# Nanobody designs against fungal non-histone chromosomal protein 6

Target, non-histone chromosomal protein 6: MPKAAKGKSGKVEKRRGKKDPNAPKRGLSAYMFFANEQRENVREENPGVSFGQVGKILGERWKALSDKQRAPYEAKAAADKKRYEDEKQAYNAQADGDEEESS

Starting nanobody, numbered sequentially along the chain: QVQLVESGGGLVQAGGSLRLSCAASGSIDTIITLGWYRQAPGKQRELVATIWGDTLTRYADSVKGRFTISRDNAKNTVYLQMNSLKPEDTAVYYCRHKLIGYYESPEYWGQGTQVTVSS

Predicted starting complex, target first:
């Protein structure tokens, strides 16, 4: 039998899991920031190309950047990673508080 | 702030050649996408050629094999070498520079240079 309905540990198996809709979303990569910025430019420059071909062109363009040219996207990714880490810390502290709600 | 000045347009007979130049001033070292567009009377502006970074070039099918885009970073200038010109190439040609960054991709356009190809 699964655990008793009252106080059952079914929540425990799914609590703080990666499928929790309230869990913070992971940060975007530098490439993802680049691709989001540049996708419409690629479509404009290559009318009629397929969705997959747009992705191929974006990948080629990313590879062609120097480290200096990638730096703005690395900065966006670092900031988004910091956002994720802060939200994760707050999420974990909130979940710990729920575990200690008799405190 | 980037300012763009196109030059090199003019009247040429079919089969002839022209070289367009687009000189940029200001903060050019952050510009990554450079390109040429053209607009014939009564038609929409269309892409002619782009160069991404220093090496990735792309061309419209209608000009492939006849036009060559290049850049000279020391002079902050982009070129469009146009060979084997046809009357269909008659248009105002616009230089476009696009910056990249972590906010927006600002873009700049020149005022255009007329190319007229007579048969």
């Amino acid at each position: 039998m699964p655990k008793a309905a009252k106080g059952k540990s079914g929540k425990v198996e799914k609590r703080r899991g990666k499928k929790d809709p309230n869990a913070p979303k992971r940060g975007l990569s530098a490439y993802m920031f680049f691709a989001n910025e540049q996708r419409e430019n690629v479509r404009e420059e290559n009318p009629g190309v397929s969705f997959g071909q747009v992705g191929k062109i974006l990948g080629e363009r990313w590879k062609a950047l120097s480290d200096k040219q990638r730096a703005p996207y690395e900065a966006k990714a670092a900031a988004d990673k910091k956002r994720y880490e802060d939200e994760k810390q707050a999420y974990n502290a909130q979940a710990d508080g729920d575990e200690e709600e008799s405190s | 702030q980037v300012q763009l000045v196109e030059s090199g347009g003019g009247l040429v007979q079919a089969g002839g050649s022209l070289r367009l130049s687009c000189a940029a001033s200001g903060s050019i070292d952050t510009i990554i996408t450079l390109g040429w567009y053209r607009q014939a009377p009564g038609k929409q502006r269309e892409l002619v050629a782009t160069i991404w970074g220093d090496t990735l070039t792309r061309y419209a099918d209608s000009v492939k094999g006849r036009f060559t885009i290049s850049r000279d970073n020391a002079k902050n200038t982009v070129y469009l070498q146009m060979n084997s010109l046809k009357p269909e190439d008659t248009a105002v040609y616009y230089c476009r520079h696009k910056l990249i960054g972590y906010y927006e991709s600002p873009e700049y356009w020149g005022q255009g240079t007329q190319v007229t190809v007579s048969s």

Every structure and outcome here comes from computational prediction, and none has been measured in an assay.

## The CDR loops and the target's helices

The first design is W52E/I100W. The binder's Trp52, in CDR2, lies against target Phe34, Gln38, Arg61 and Leu65 and hydrogen bonds to the Arg61 backbone, while its Ile100, in CDR3, meets target Leu65 and Tyr73. Predicted binding strength seems lower than for the starting nanobody, which remains the working design. The variant cannot be placed reliably on the target. A charge in a largely nonpolar site and added bulk at position 100 are both plausible causes.

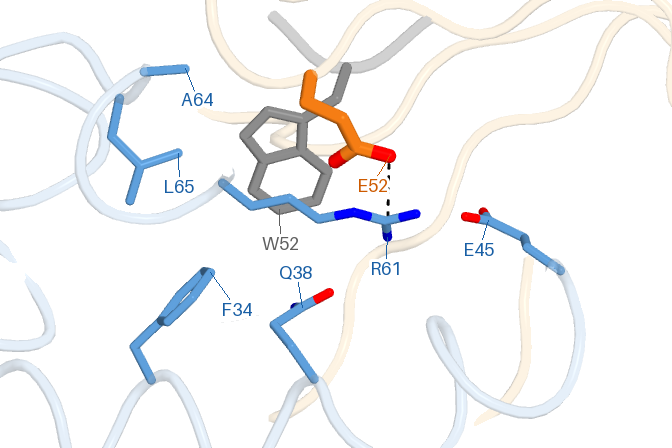
W52E near target Phe34, Gln38, Arg61 and Leu65, with the old side chain gray, the new one orange and target residues blue. In every panel, a dashed line is a polar contact in that particular model; only those that persist from model to model count as bonds in the text.

In D29G/Y102V, the binder gives up Asp29 in CDR1, which forms a salt bridge with target Lys68, and Tyr102 in CDR3, which grazes target Glu37. Neither the working design nor the variant is predicted to be the better binder, so the working design stays. Gly29 has no stable contact and Val102 still grazes Glu37, suggesting that neither original side chain contributes much in this pose.

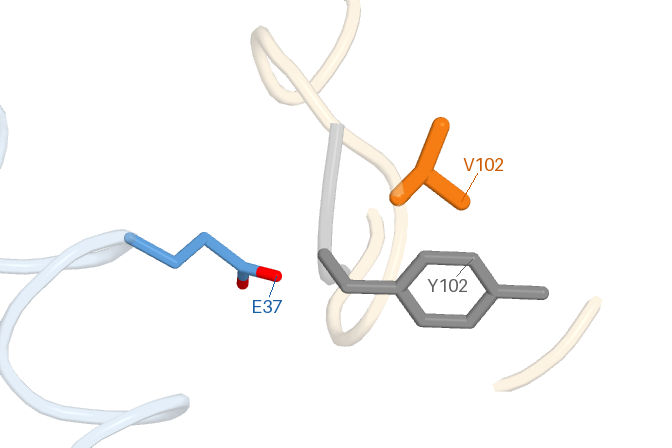
Y102V beside target Glu37, with the old binder laid onto the new pose.

T30I/W52F/D54E shrinks the ring that meets target Phe34, Gln38, Arg61 and Leu65, and replaces binder Thr30 and Asp54, neither of which has a lasting contact. In the model, this makes the binder far superior, and it becomes the working design. The pose shifts: Ile30 rests on target Lys68, Gln69 and Pro72, Phe52 keeps Phe34, Arg61 and Leu65, and the longer Glu54 hydrogen bonds to Gln69. The binder's Ile31 backbone also bonds to Gln69, its Ile32 moves from Gln69 to Tyr73, and its Lys98 pairs with Glu45, while the Asp29 salt bridge disappears. The new grip around target Gln69 probably matters, though no single substitution can take the credit.

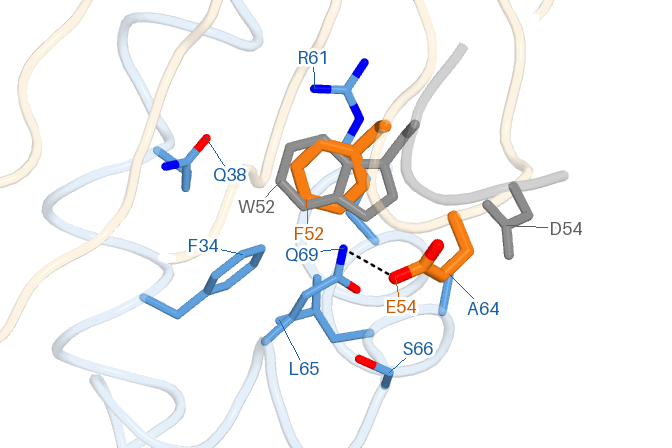
W52F and D54E with target Phe34, Arg61, Leu65 and Gln69.

F52L/Y102A removes the binder's Phe52 ring from target Phe34, Arg61 and Leu65, and its Tyr102 ring from target Ala75. With both substitutions present, the binder's hold is expected to loosen sharply, and neither is kept. No dependable pose emerges. Leucine may cover the site less well than a flat ring, but the loss of Tyr102 could also be responsible.

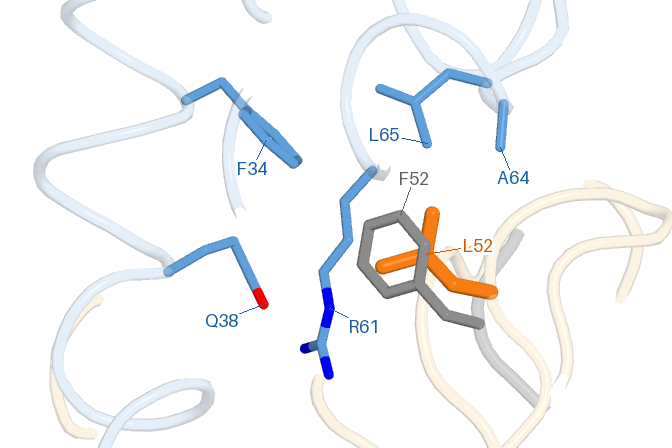
F52L among target Phe34, Gln38, Arg61 and Leu65.

## Around target Leu65, Gln69 and Tyr73

I32N puts a polar amide in CDR1 where the binder's Ile32 touches target Leu65 and Tyr73. Predicted affinity shows a steep decline from the working design, so Ile32 stays. Asn32 finds no steady partner, the pose moves, and binder Ile30 leaves target Lys68, Gln69 and Pro72. Hydrophobic contact at position 32 appears to hold the neighboring part of the loop in place.

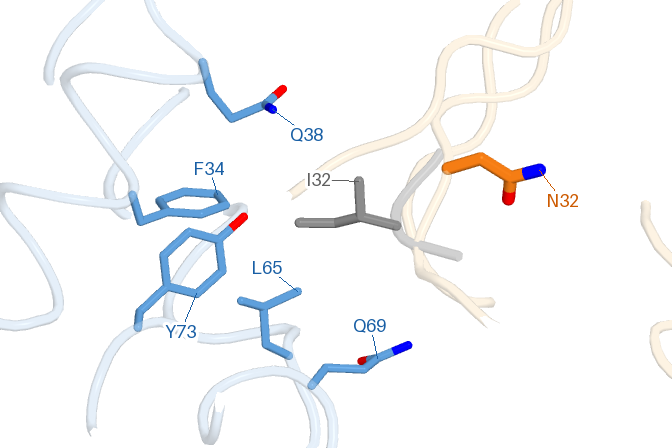
I32N near target Leu65, Gln69 and Tyr73.

G53L adds a side chain to the binder's Gly53, whose backbone hydrogen bonds to target Gln69. Computed binding strength seems far lower than for the working design, which keeps its glycine. Leu53 reaches target Ala64 and Leu65, but binder Ile31 loses its bond to Gln69 and Ile32 loses Leu65 and Tyr73. The added bulk probably pushes CDR1 off contacts worth more than those it gains.

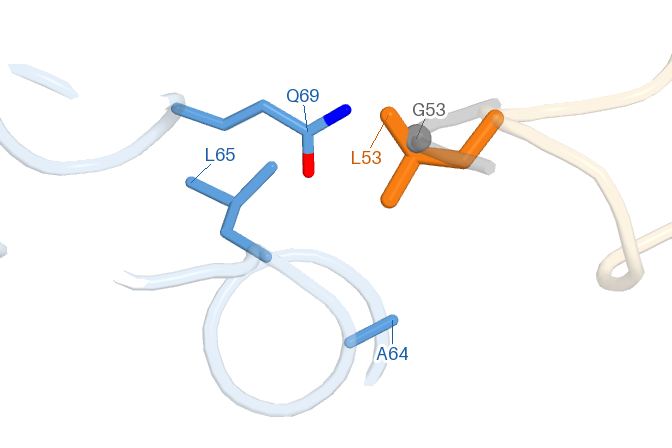
G53L beside target Ala64, Leu65 and Gln69.

I100V trims the binder's Ile100, which now sits against target Pro72 and Tyr73. Of the two designs, the better predicted binder is the variant, and it becomes the working design. Val100 touches the same residues, so the contacts do not explain the gain. The shorter branched side chain may simply fit more comfortably.

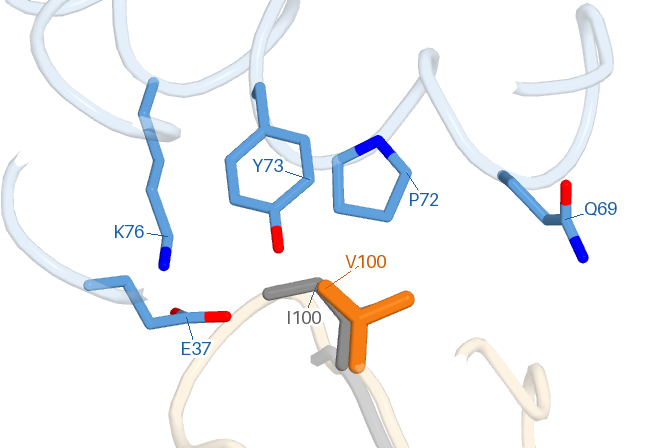
I100V with target Pro72 and Tyr73 and nearby Glu37, Gln69 and Lys76.

## Target Asn41, Glu44 and Glu45

K98T replaces the binder's Lys98 in CDR3, which hydrogen bonds to target Asn41 and forms salt bridges with Glu44 and Glu45. The prediction makes this binder inferior to the working design, and it is dropped. Thr98 has no consistent contact, presumably because it lacks both the reach and the charge to engage the acidic patch.

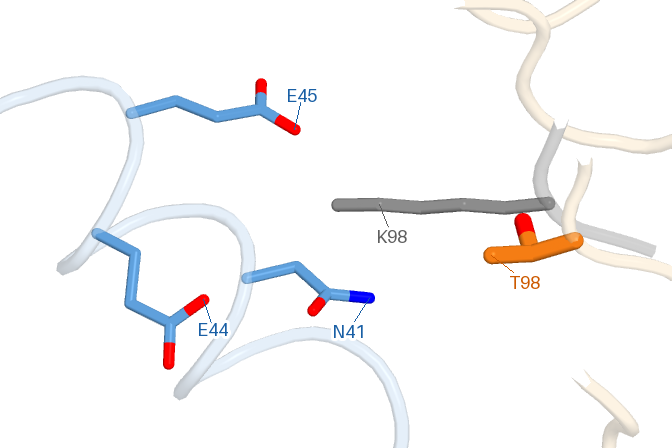
K98T near target Asn41, Glu44 and Glu45.

T33S/K98R changes the same lysine, with its bonds to target Asn41, Glu44 and Glu45, along with binder Thr33, which brushes Glu45. With this pair, the modelled hold tightens, and the variant becomes the working design. Arg98 keeps the salt bridges and lies along Asn41, while Ser33 has no stable contact. Binder Arg96 also pairs with target Glu45, and the Tyr102 backbone bonds to target Lys76. Arginine's broad charged group may suit the neighboring glutamates, although its effect cannot be separated from that of Ser33.

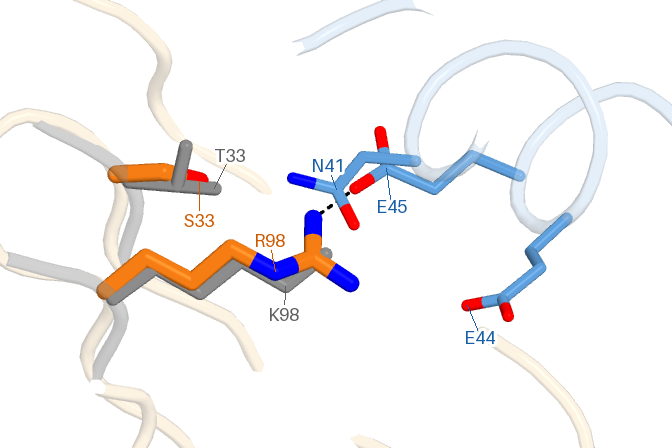
K98R and T33S with target Asn41, Glu44 and Glu45.

## CDR2 and its neighboring loops

F52G/G53Q/R98K alters binder Phe52, which touches target Phe34, Gln38, Arg61 and Leu65; Gly53, bonded to Gln69; and Arg98, paired with Glu44 and Glu45. Computed affinity falls far below that of the working design, and the variant is discarded. Its placement on the target is uncertain. Since lysine served at position 98 earlier, the missing ring and the crowding at position 53 are the likelier causes.

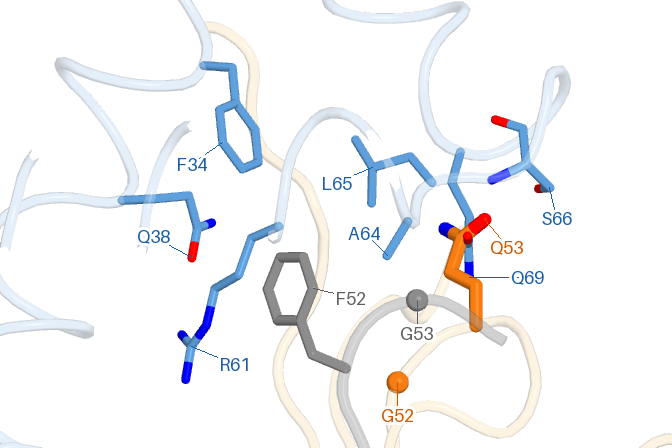
G53Q and F52G near target Phe34, Arg61, Leu65 and Gln69, with the variant laid onto the earlier design's pose.

F52Q/G53L/Y102Q changes the same CDR2 pair and binder Tyr102, which lies on target Ala75 and Lys76 and bonds to Lys76 through its backbone. Predicted binding seems much weaker than for the working design, which stands. Again there is no trustworthy pose to inspect. G53L was costly alone, so this result says little about either glutamine.

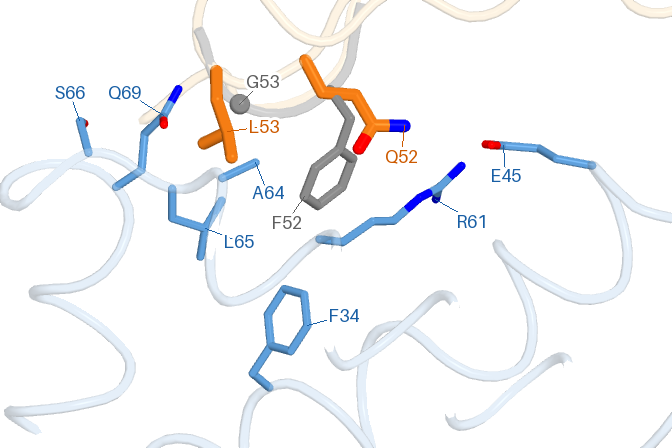
F52Q and G53L near target Phe34, Arg61, Leu65 and Gln69, with the variant laid onto the earlier design's pose.

L56W/G101P/Y102L replaces binder Leu56, which rests on target Arg61 and Ala64; Gly101, which skims Pro72 and Lys76; and Tyr102, on Ala75 and Lys76. The better predicted binder is the working design, so it is retained. Trp56 meets target Ile57, Glu60 and Arg61 and hydrogen bonds to Glu60, and Pro101 reaches Glu37, but Leu102 only grazes Lys76. The hydrogen bonds from binder Gly53 to Gln69 and Ser105 to Glu37 are lost, which may outweigh the additions.

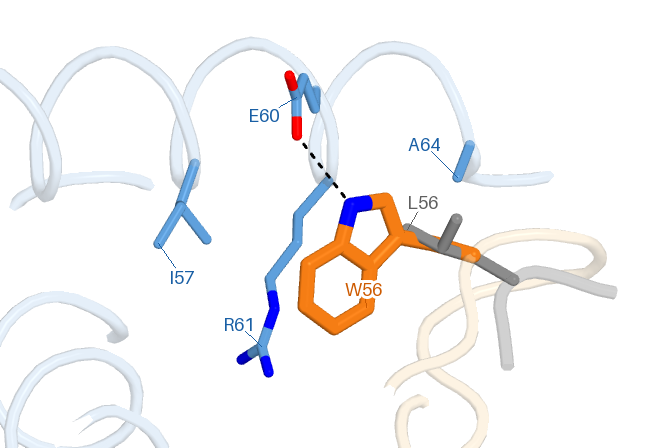
L56W with target Ile57, Glu60, Arg61 and Ala64.

I31L swaps the binder's Ile31, whose backbone bonds to target Gln69, for its isomer. In the model, this leaves the binder far inferior to the working design, and Ile31 is kept. Leu31 hardly reaches Gln69, and binder Ile30, Ile32 and Gly53 lose target Pro72, Tyr73 and Gln69, respectively. New backbone bonds from binder Gly101 do not compensate. Isoleucine's branch near the backbone probably helps shape CDR1.

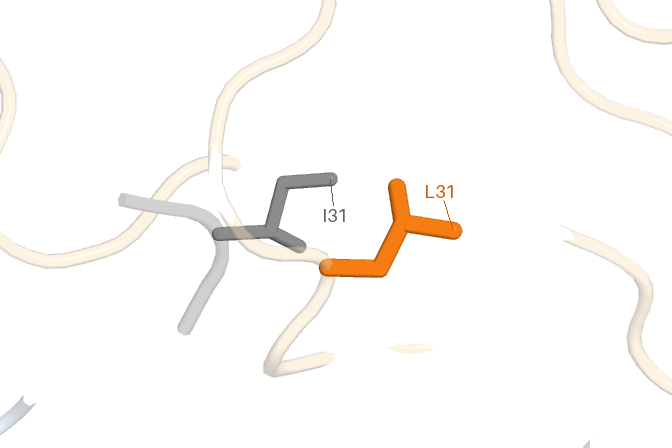
I31L, with no target residue close enough to be drawn.

L56Y/V100A enlarges binder Leu56, on target Arg61 and Ala64, and shrinks Val100, on target Pro72 and Tyr73. The hold is expected to loosen, and the working design continues unchanged. Tyr56 trades Ala64 for Glu60, while Ala100 keeps its partners. Binder Arg58 comes close to the like-charged target Arg61, and the Gly53 bond to Gln69 and Arg98 salt bridge to Glu44 vanish. Either substitution could cause this rearrangement.

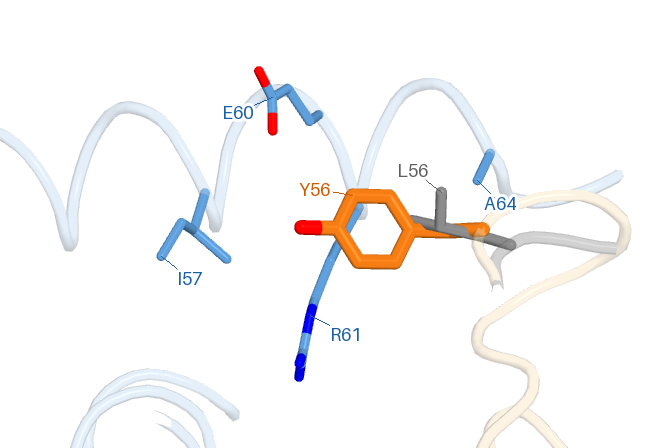
L56Y with target Ile57, Glu60, Arg61 and Ala64.

I30L/Y102F changes binder Ile30, which spans target Lys68, Gln69 and Pro72, and removes the hydroxyl from Tyr102, beside target Ala75 and Lys76. Predicted affinity drops steeply from the working design, and both are rejected. Leu30 retains only Lys68, and Phe102 just brushes Glu37 and Lys76. Binder Asp29 regains its Lys68 salt bridge, but Ile32 loses Tyr73 and Gly53 loses its Gln69 bond. The resemblance to I31L suggests that CDR1 is sensitive to branching, though Phe102 may contribute.

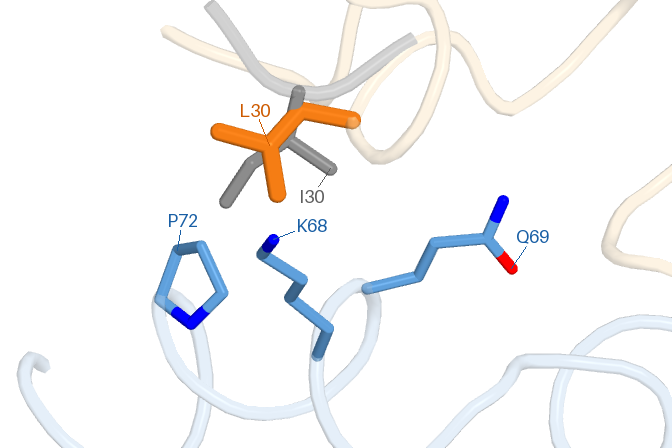
I30L beside target Lys68, Gln69 and Pro72.

L56V/Y102H shortens binder Leu56, on target Arg61 and Ala64, and Tyr102, on target Ala75 and Lys76. Modelled binding strength seems far below that of the working design, which stays. Val56 makes only glancing contact with Ala64, as His102 does with Lys76, and binder Ser105 loses its bond to target Glu37. Both new side chains may be too short to cover their sites.

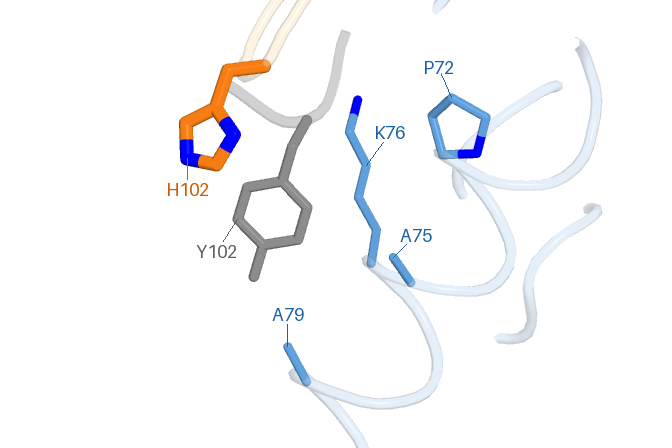
Y102H near target Pro72, Ala75, Lys76 and Ala79.

F52V/G101T replaces binder Phe52, against target Phe34, Gln38, Arg61 and Leu65, and Gly101, lightly touching target Pro72 and Lys76. Of the two designs, the prediction favors the working design, so nothing is carried forward. Val52 keeps only Arg61, Thr101 remains peripheral, and binder Ile32 loses Leu65 and Tyr73. Valine is probably too small to fill the ring's place.

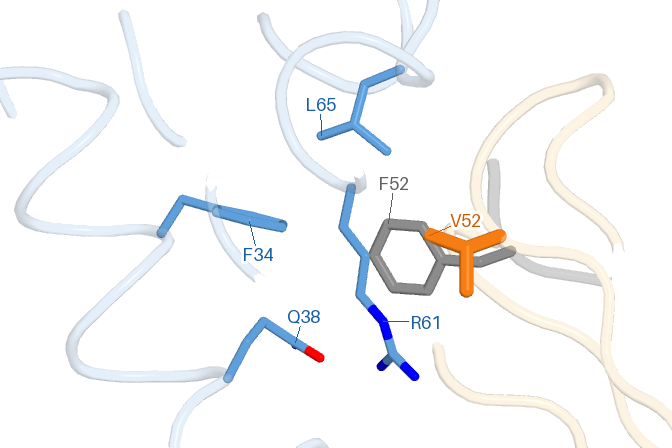
F52V with target Phe34, Gln38, Arg61 and Leu65.

G53V/E54H changes binder Gly53 and Glu54, both hydrogen bonded to target Gln69, with Glu54 also touching Ser66. The variant is computed to be inferior to the working design and is set aside. Val53 meets target Ala64 and Leu65, His54 has no lasting contact, and binder Ile30 and Ile32 lose Pro72 and Tyr73. As with G53L, bulk seems to displace CDR1, and losing the glutamate may add to the cost.

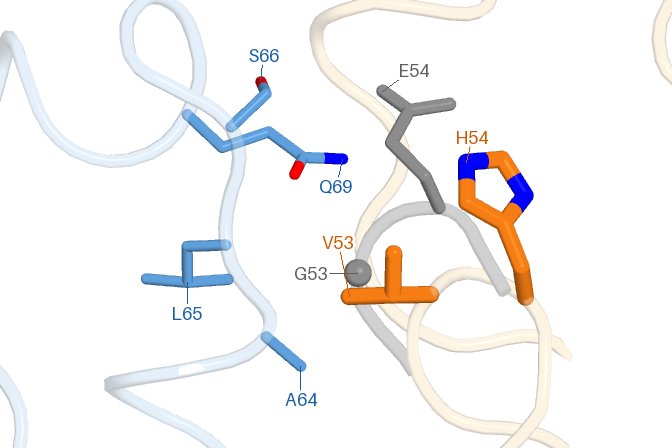
G53V and E54H near target Ala64, Leu65, Ser66 and Gln69.

L56R/R98E/Y102H replaces binder Leu56, on target Arg61 and Ala64; Arg98, paired with Glu44 and Glu45; and Tyr102, on Ala75 and Lys76. The predicted hold loosens greatly, and the working design is kept. In a shifted pose, Arg56 forms a salt bridge with target Glu60, but Glu98 only skims Gln38 and Asn41 and His102 has no steady contact. Binder Arg96 also loses Glu45. Repulsion between Glu98 and the acidic patch is a likely contributor.

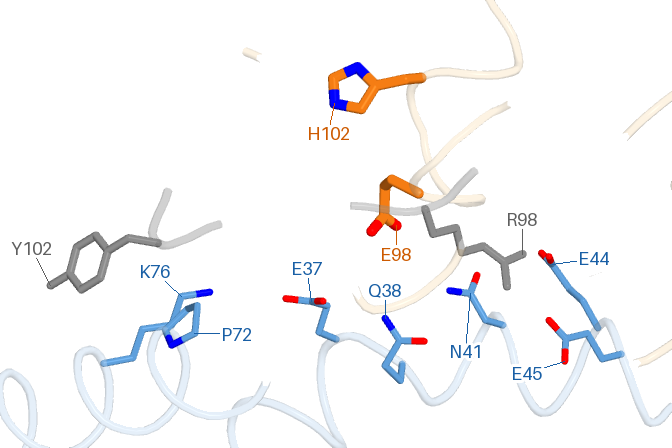
R98E and Y102H with target Asn41, Glu44, Glu45 and Lys76.

## What the target asks of a binder

The best design overall carries T30I/T33S/W52F/D54E/K98R/I100V. It has a confidently modelled interface and is predicted to bind far better than the starting nanobody.

Final sequence: QVQLVESGGGLVQAGGSLRLSCAASGSIDIIISLGWYRQAPGKQRELVATIFGETLTRYADSVKGRFTISRDNAKNTVYLQMNSLKPEDTAVYYCRHRLVGYYESPEYWGQGTQVTVSS

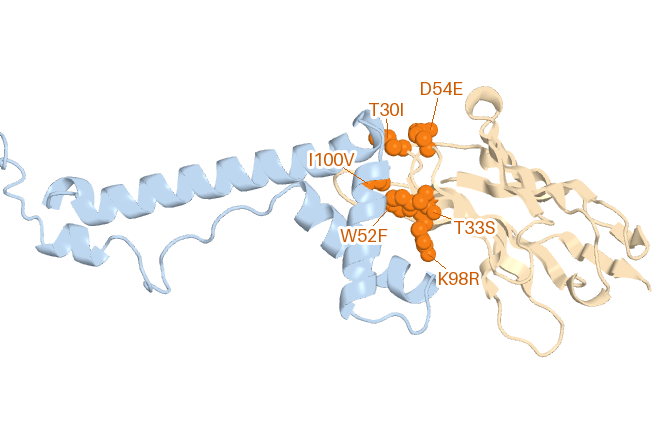
The final complex, with the target pale blue, the binder pale orange and side chains that differ from the start as orange spheres.

The predictions favor a close fit around target Leu65, Gln69, Pro72 and Tyr73. That means isoleucine at binder positions 30 to 32, glycine at 53, a glutamate at 54 that reaches Gln69, and valine at 100. The preferences at 31, 32, 53 and 100 have the firmest support, coming from single substitutions. So does the need for more than threonine at 98, where a long, positively charged side chain suits target Glu44 and Glu45.

They also favor an aromatic ring at binder position 52, against target Phe34, Arg61 and Leu65, along with Leu56 on target Arg61 and Ala64 and Tyr102 on target Ala75 and Lys76. These preferences are less certain, because those positions only ever change together with others.

The predictions argue against bulk at binder position 53, a polar residue at 32, leucine at 31 and probably 30, and a short or acidic side chain at 98. New contacts made at the expense of the hydrogen bonds to target Gln69 repeatedly accompany weaker predicted binding.